Redesigning a minibinder against Staphylothermus Csm2

This site on Csm2, a CRISPR type III-A protein from Staphylothermus, posed a mixed chemical problem. Aromatic and aliphatic side chains lay among charges of both signs, so a binder had to cover greasy surface without stranding polar groups. All structures and binding outcomes here were computed, not measured.

Target sequence: MSYKYHRDILVNTYLDIVKNKNYDLILQNIAKYGKNYIKDTSKTAYRKIHSILTSILDKLLSNPGDREKYIADLVESTILIRYQAERKQLNWNLSKELVGILETFLKQIRNLDAESLRVHVRTIKMIIDSILAFYYNQFK

Starting binder: MRKYTKKELVEDAEFVQIRLLMYIERNPGLSLEELEEAIKEDYDMYRNNYKGNKEADKIADEFEKGLIEYVRSR

Co-folded model of the target and the binder:
Amino acid sequence: MSYKYHRDILVNTYLDIVKNKNYDLILQNIAKYGKNYIKDTSKTAYRKIHSILTSILDKLLSNPGDREKYIADLVESTILIRYQAERKQLNWNLSKELVGILETFLKQIRNLDAESLRVHVRTIKMIIDSILAFYYNQFK
Amino acid sequence: MRKYTKKELVEDAEFVQIRLLMYIERNPGLSLEELEEAIKEDYDMYRNNYKGNKEADKIADEFEKGLIEYVRSR
């Protein structure tokens, strides 16, 4: 088990929810710390990443048996997130933790049963949706 | 190419500190070596994000030193 995310609030929110189904952590952690994560983040850059990720995740929810088709797309999304962070369009904490969530998911994606895959996908969607929903008018 | 205010740099360093303090509180069995490594690692990430900013380096040094002194004194 990797311990490298021990201080990463969004990554740990993802991990706790997929294990314990304690979905109220979204409200607690995103509402409390989300402003720190969207600091100096372009709404345009975040919405682009959100749209790309949502498209991939929706396809996975609809087609869990076809997960191999989407692994390359998820890897490409981590590259885009890092690129936007290098361009200073995403907060560095946000970019690090979104990549951390996606890399953690990618390590497991081939081995999850269909129900677990859906839980992971829905949890990731809830995190990225809530950031947009709670802070829509506070991006730069 | 936006310049950062001292307040913004301090607030970001405080967010790093909050996450480190949560980690320390939730993991009471960590050795001093493990704690100091975590503190250094996180403030090195902060420094890398604000690379070339003299004020950010000063702030990171102050927060790192203070937190190391805290864990050594417990």
């Amino acid at each position: 088990m990797s311990y490298k995310y021990h201080r990463d609030i969004l990554v740990n929110t993802y991990l706790d929810i997929v294990k314990n189904k304690n979905y109220d952590l979204i409200l607690q952690n995103i509402a409390k710390y989300g402003k720190n994560y969207i600091k100096d983040t372009s709404k345009t850059a975040y919405r682009k990443i959100h749209s790309i990720l949502t498209s991939i995740l929706d396809k996975l929810l609809s087609n869990p048996g076809d997960r191999e088709k989407y692994i390359a797309d998820l890897v490409e999304s981590t590259i885009l997130i890092r690129y936007q962070a290098e361009r200073k369009q995403l907060n560095w904490n946000l970019s690090k933790e979104l990549v951390g969530i996606l890399e953690t998911f990618l390590k497991q994606i081939r081995n999850l049963d269909a129900e677990s895959l859906r839980v992971h996908v829905r949890t990731i969607k809830m995190i990225i949706d809530s950031i947009l929903a709670f802070y829509y008018n506070q991006f730069k | 190419m936006r310049k950062y205010t001292k307040k913004e740099l301090v607030e970001d360093a405080e967010f790093v500190q909050i996450r480190l303090l949560m980690y320390i509180e939730r993991n009471p069995g960590l050795s001093l070596e493990e704690l100091e490594e975590a503190i250094k690692e996180d403030y090195d990430m902060y420094r890398n994000n604000y690379k070339g900013n003299k004020e950010a380096d000063k702030i990171a040094d102050e927060f790192e030193k203070g937190l190391i002194e805290y864990v050594r004194s417990r």

The binder's first helix lay across the target's Ile9, Tyr33, Trp92 and Asn93, while its second met the target's Arg7 and Trp92. Each round made replacements in the reference, the best binder so far.

Round one combined p.Arg19Ala and p.Tyr46Gly. Binder Arg19 had packed against target Arg7 and Ile9 and hydrogen-bonded to Asn93 and the Arg7 backbone; binder Tyr46 had rested on target Trp92. The pair was predicted to be highly detrimental to binding. No reliable pose emerged, plausibly because both replacements stripped away large contacting side chains.

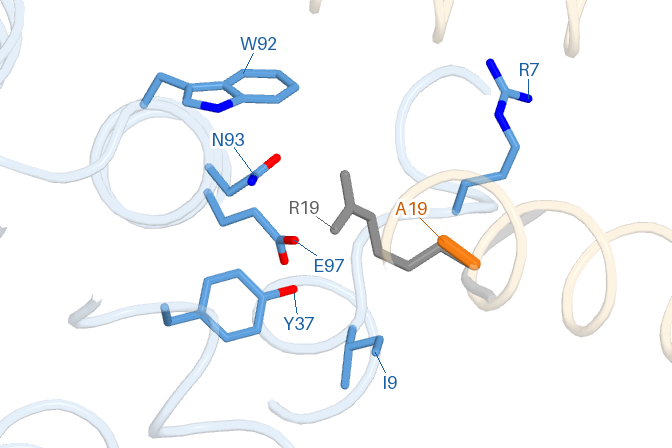
The p.Arg19Ala variant overlaid on the earlier pose near target Arg7, Ile9 and Asn93, with the old side chain gray, the new orange and target residues blue. Throughout, dashed lines are the polar contacts of just the one model drawn; the text counts only contacts that most of the models share.

Round two paired p.Phe15Asn with p.Met22Ser. Binder Phe15 had nestled among target Ile9, Tyr33, Asn36, Tyr37 and Asn93, and binder Met22 had also touched Ile9. Predicted binding worsened sharply, and the binder could not be placed with confidence. Smaller polar groups probably covered this hydrophobic patch poorly, though neither replacement could be blamed individually.

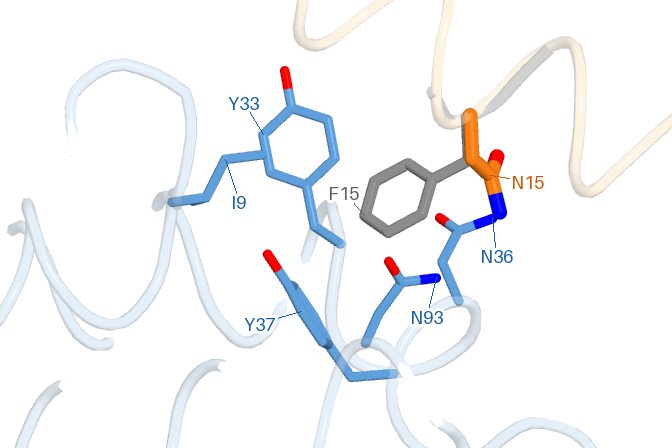
The p.Phe15Asn variant overlaid on the earlier pose beside target Ile9, Tyr33 and Tyr37.

Round three made p.Arg19Lys alone, changing the side chain that had bridged target Arg7, Ile9 and Asn93. Computationally, this binder compared favorably with the reference and succeeded it. Lysine kept the packing and the Asn93 hydrogen bond, gave up the backbone bond, and formed a salt bridge with target Glu97. That ion pair may have outweighed losses elsewhere: binder Asp12's bond to Asn93 and binder Asp42's packing on Arg7.

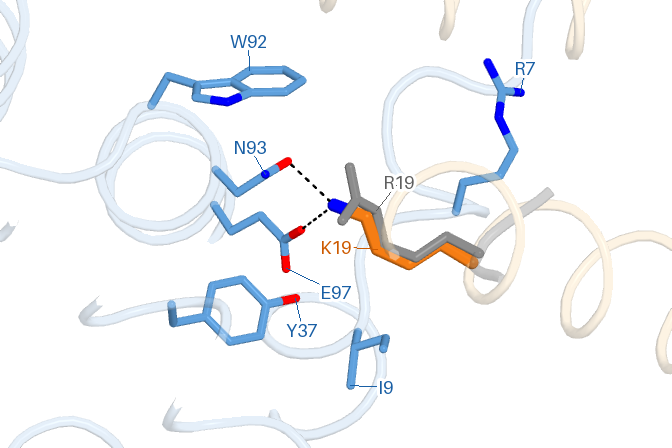
The p.Arg19Lys replacement among target Arg7, Ile9, Asn93 and Glu97.

Round four introduced p.Asn48Lys and p.Lys54Pro, at binder positions in the second and third helices without persistent target contact. The reference was expected to remain the better binder. Neither new residue engaged the target, so contacts offered no explanation, although proline can disturb a helix.

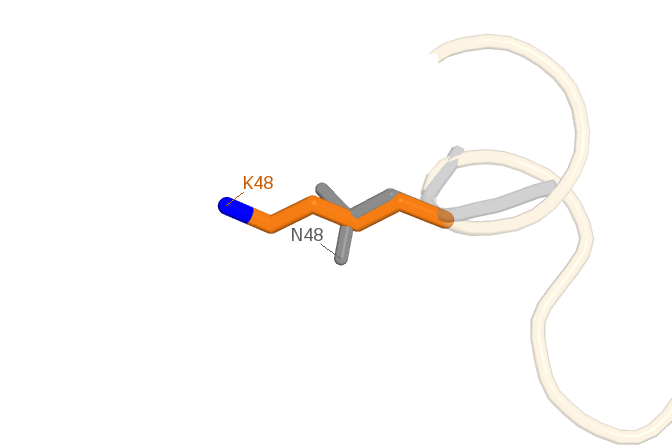
The p.Asn48Lys replacement, with no target residue close enough to draw.

Round five joined p.Gln17Glu to p.Lys19Gln. Binder Gln17 had made no lasting contact, whereas Lys19 had paired with target Glu97. Together they were predicted to be very harmful to binding, and no dependable pose was found. Losing the positive charge was a plausible cause, but the added acid confounded the comparison.

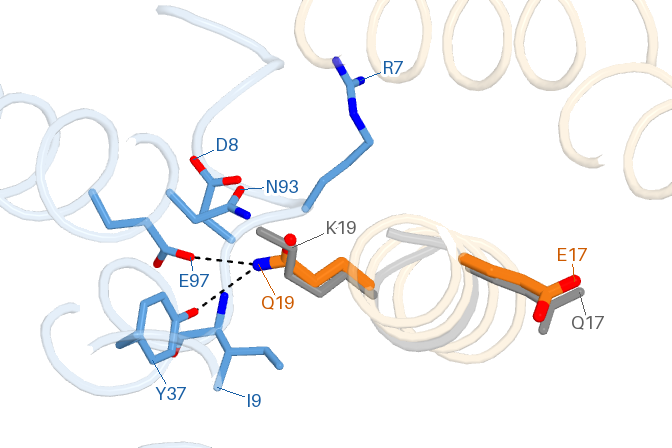
The p.Lys19Gln and p.Gln17Glu replacements, with target Arg7, Ile9, Asn93 and Glu97.

Round six tested p.Asp42Gln, where the binder's aspartate had formed a salt bridge with target Arg7. Modelled binding fell steeply, leaving the pose uncertain. A neutral amide can accept hydrogen bonds from arginine but cannot offset its charge, which probably mattered here.

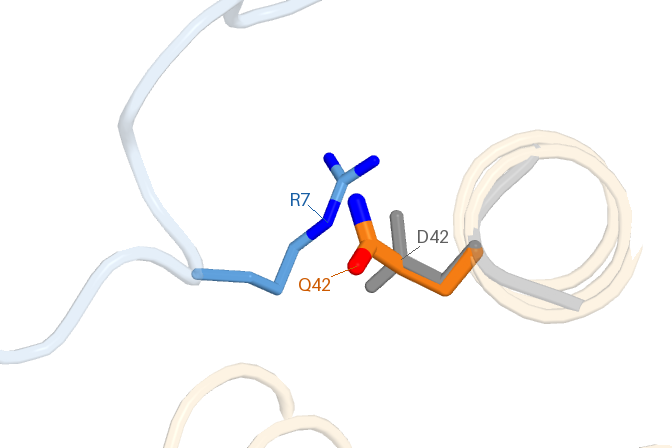
The p.Asp42Gln variant overlaid on the earlier pose beside target Arg7.

Round seven combined p.Tyr23Asn and p.Asp42Val. Binder Tyr23 had lain against target His6 and Arg7, with Asp42 pairing with the same arginine. In the calculation, this variant bound far less favorably than the reference and lacked a trustworthy pose. Arg7 presumably lost both an aromatic neighbor and a countercharge.

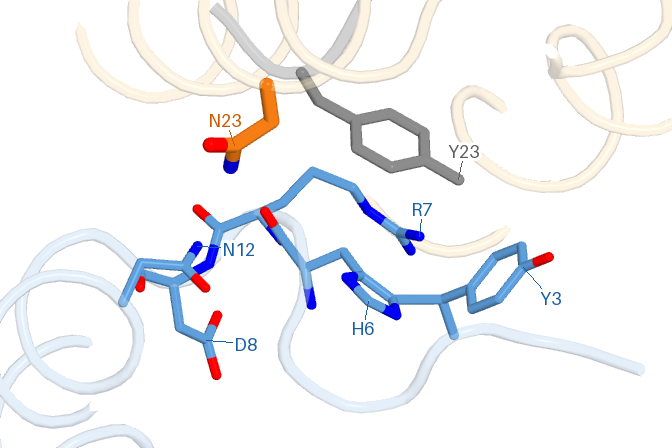
The p.Tyr23Asn variant overlaid on the earlier pose near target His6 and Arg7.

Round eight brought p.Leu20Ile and p.Met22Gln. Binder Leu20 had contacted target Arg7, and Met22 target Ile9. The variant was predicted to outperform the reference, and both replacements were kept. Ile20 only grazed Arg7, but binder Asp42 regained its packing there. Gln22 still covered Ile9 and added a hydrogen bond to target Tyr33. A long side chain with a polar tip may suit this boundary between hydrocarbon and hydroxyl, though neither replacement was tested alone.

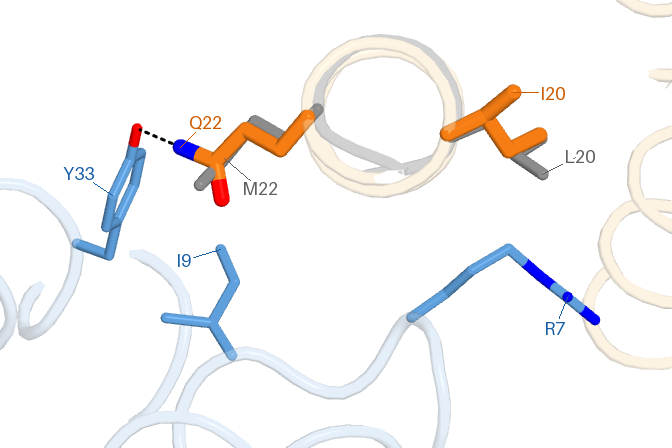
The p.Met22Gln and p.Leu20Ile replacements beside target Arg7, Ile9 and Tyr33.

Round nine made p.Lys19Gln by itself. The binder's lysine had touched target Arg7, Ile9, Asn93 and Glu97. The replacement was predicted to be strongly detrimental. Glutamine retained Ile9 and hydrogen-bonded to Glu97, but lost Arg7 and Asn93. A shorter, neutral group apparently could not do the work of lysine or arginine.

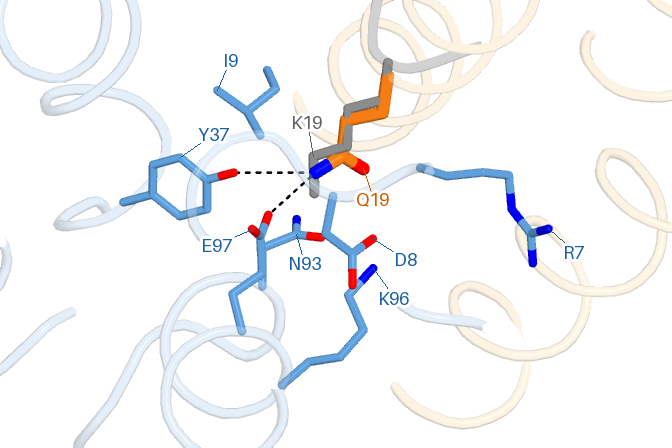
The p.Lys19Gln replacement among target Arg7, Ile9, Asn93 and Glu97.

Round ten coupled p.Glu11Arg with p.Glu41Val. These binder glutamates had formed salt bridges with target Lys39 and Arg7, respectively. Computed binding worsened greatly, with no convincing pose. Reversing one charge and removing the other probably spoiled the match to these basic loop residues.

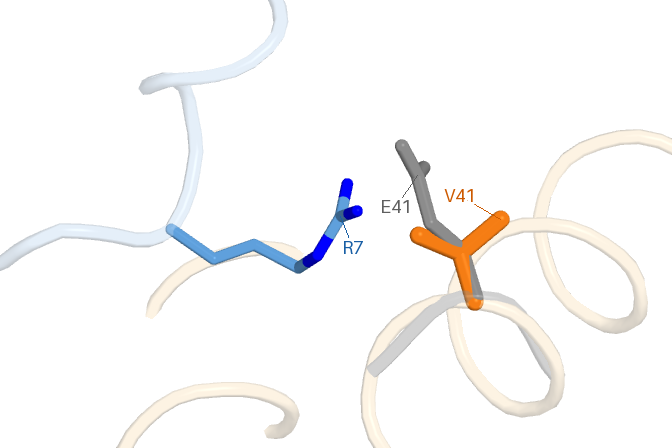
The p.Glu41Val variant overlaid on the earlier pose beside target Arg7.

Round eleven tried p.Ile59Val in the binder's third helix, where isoleucine had made no sustained target contact. Computationally, the variant bound more favorably and became the reference. Valine also stayed clear of the target, so contacts did not explain the gain; altered packing within the binder was one possibility.

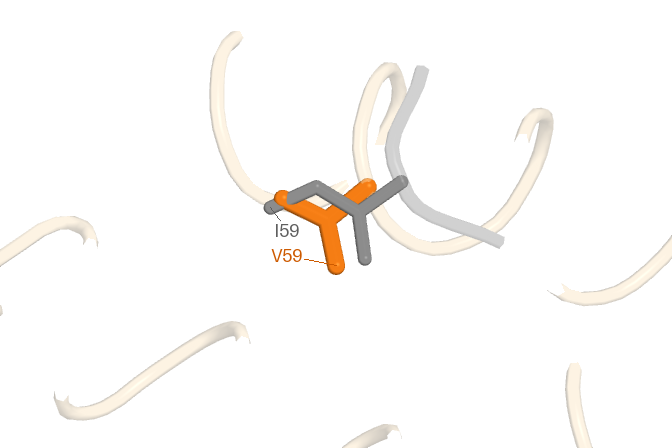
The p.Ile59Val replacement, with no target residue near enough to show.

Round twelve paired p.Asp42Glu with p.Asn49Phe. Binder Asp42 had packed and paired with target Arg7; binder Asn49 had touched target Trp92 and made a backbone hydrogen bond with Lys88. The reference was expected to remain by far the better binder. Glu42 kept the Arg7 contacts but approached the like-charged target Asp8, while Phe49 kept Trp92 and lost Lys88. Binder Gln22 gained packing on Tyr33, but binder Glu8 released target Lys39, and binder Lys19 slipped off Arg7. Either larger side chain might have unsettled the fit.

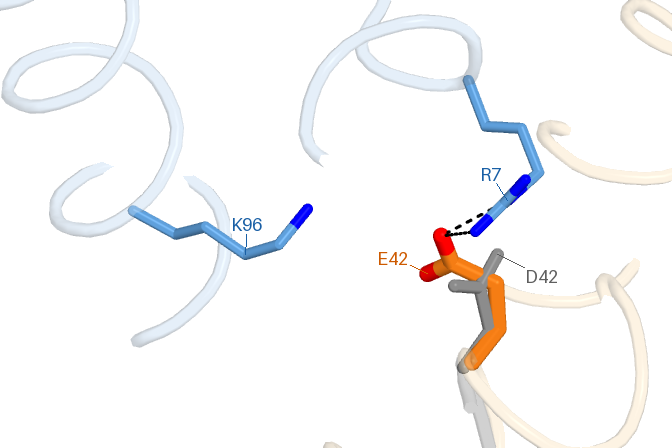
The p.Asp42Glu replacement near target Arg7 and Lys96.

Round thirteen made p.Lys19Met. The binder's lysine had bonded to target Asn93 and Glu97 and packed on Arg7 and Ile9, though near the like-charged Lys96. The replacement was predicted to damage binding severely. The pose shifted, and methionine touched only target Ile9 and Tyr37. Length without a charged, hydrogen-bonding tip seemed insufficient.

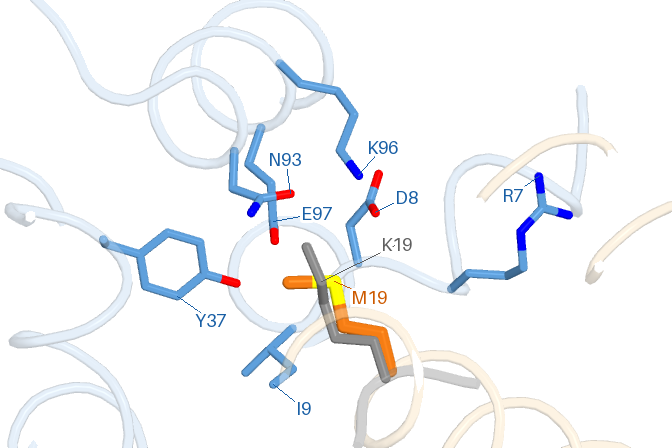
The p.Lys19Met replacement among target Ile9, Tyr37, Asn93 and Glu97.

Round fourteen tested p.Tyr46Trp, where the binder's tyrosine had leaned on target Trp92. Predicted binding worsened. Tryptophan met the same residue and found no new partner, so the contacts left the decline unexplained; the bulkier ring may have fitted less comfortably.

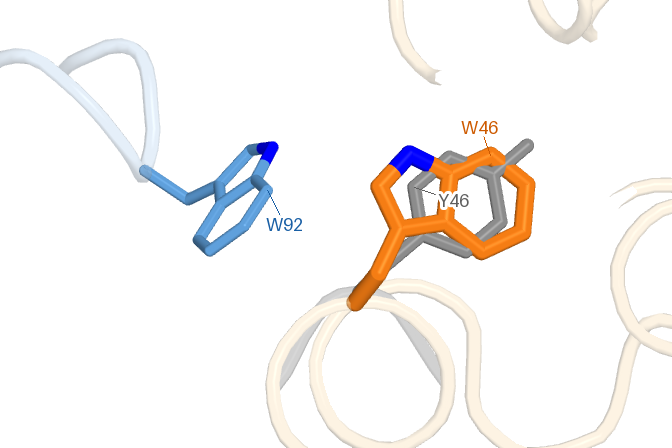
The p.Tyr46Trp replacement against target Trp92.

Round fifteen introduced p.Asp42Asn at the binder aspartate that had packed and paired with target Arg7. The modelled binder compared very unfavorably with the reference, and its placement was unreliable. Because asparagine nearly preserves aspartate's shape, this pointed to the missing charge, consistent with the glutamine result.

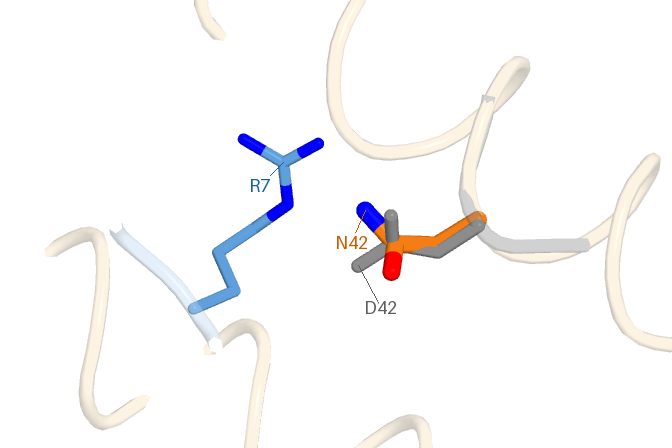
The p.Asp42Asn variant overlaid on the earlier pose beside target Arg7.

Round sixteen combined p.Phe15Leu and p.Ile18Glu. Binder Phe15 had occupied the patch around target Ile9, Tyr33 and Tyr37, and binder Ile18 had touched Tyr33. The reference was predicted to stay far ahead, and the variant had no credible pose. Losing the ring, placing an acid beside the patch, or both could have been responsible.

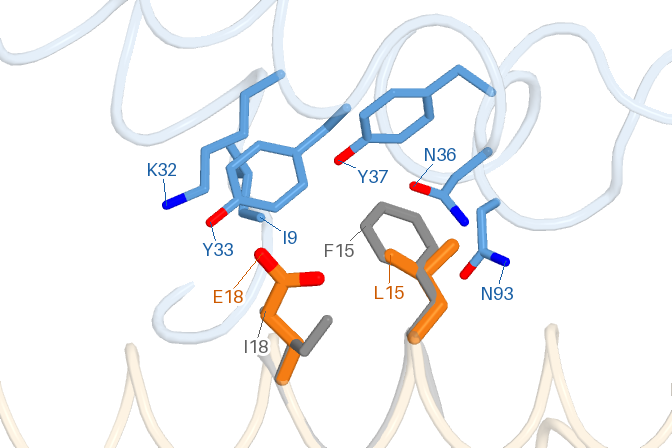
The p.Phe15Leu and p.Ile18Glu variant overlaid on the earlier pose near target Ile9, Tyr33 and Tyr37.

Round seventeen tried p.Ala38Leu, where the binder's alanine had sat against target Arg7. The replacement was predicted to be detrimental. Leucine also touched only Arg7, and the contacts gave no clear cause, though extra bulk may have crowded the arginine.

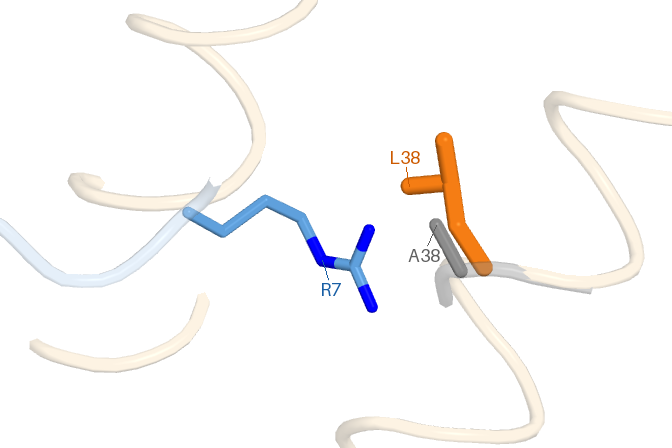
The p.Ala38Leu replacement beside target Arg7.

The best design was therefore the reference from round eleven, carrying p.Arg19Lys, p.Leu20Ile, p.Met22Gln and p.Ile59Val. It had a confidently modelled interface and was predicted to bind far better than the starting binder.

Final binder: MRKYTKKELVEDAEFVQIKILQYIERNPGLSLEELEEAIKEDYDMYRNNYKGNKEADKVADEFEKGLIEYVRSR

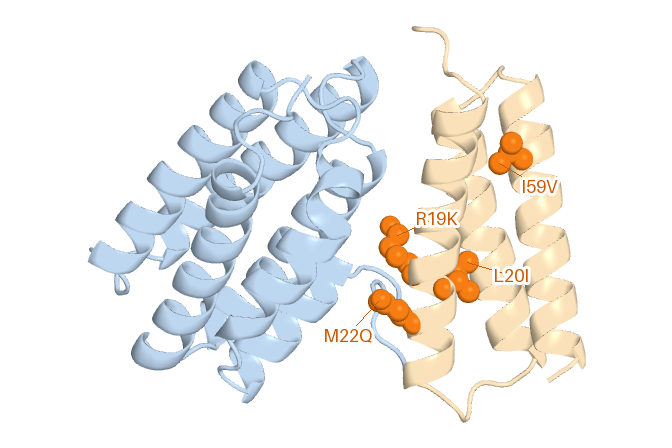
The final complex, with the target pale blue, the binder pale orange and side chains differing from the start as orange spheres.

The predictions most clearly favored a long, positive side chain at binder position 19, preferably lysine reaching target Asn93 and Glu97, and aspartate at binder position 42 against target Arg7. Around that arginine they also preferred a small residue at binder position 38, and against target Trp92, tyrosine over tryptophan at 46. Paired replacements gave weaker support for the binder's Phe15 and Ile18 on the aromatic patch, Gln22 beside target Tyr33, Ile20 and Tyr23 near Arg7, and acids at 11 and 41 facing target Lys39 and Arg7. Away from the interface, binder Val59 was favored for unclear reasons. The calculations argued against neutralizing binder positions 19 or 42, and against adding bulk where it gained no new partner.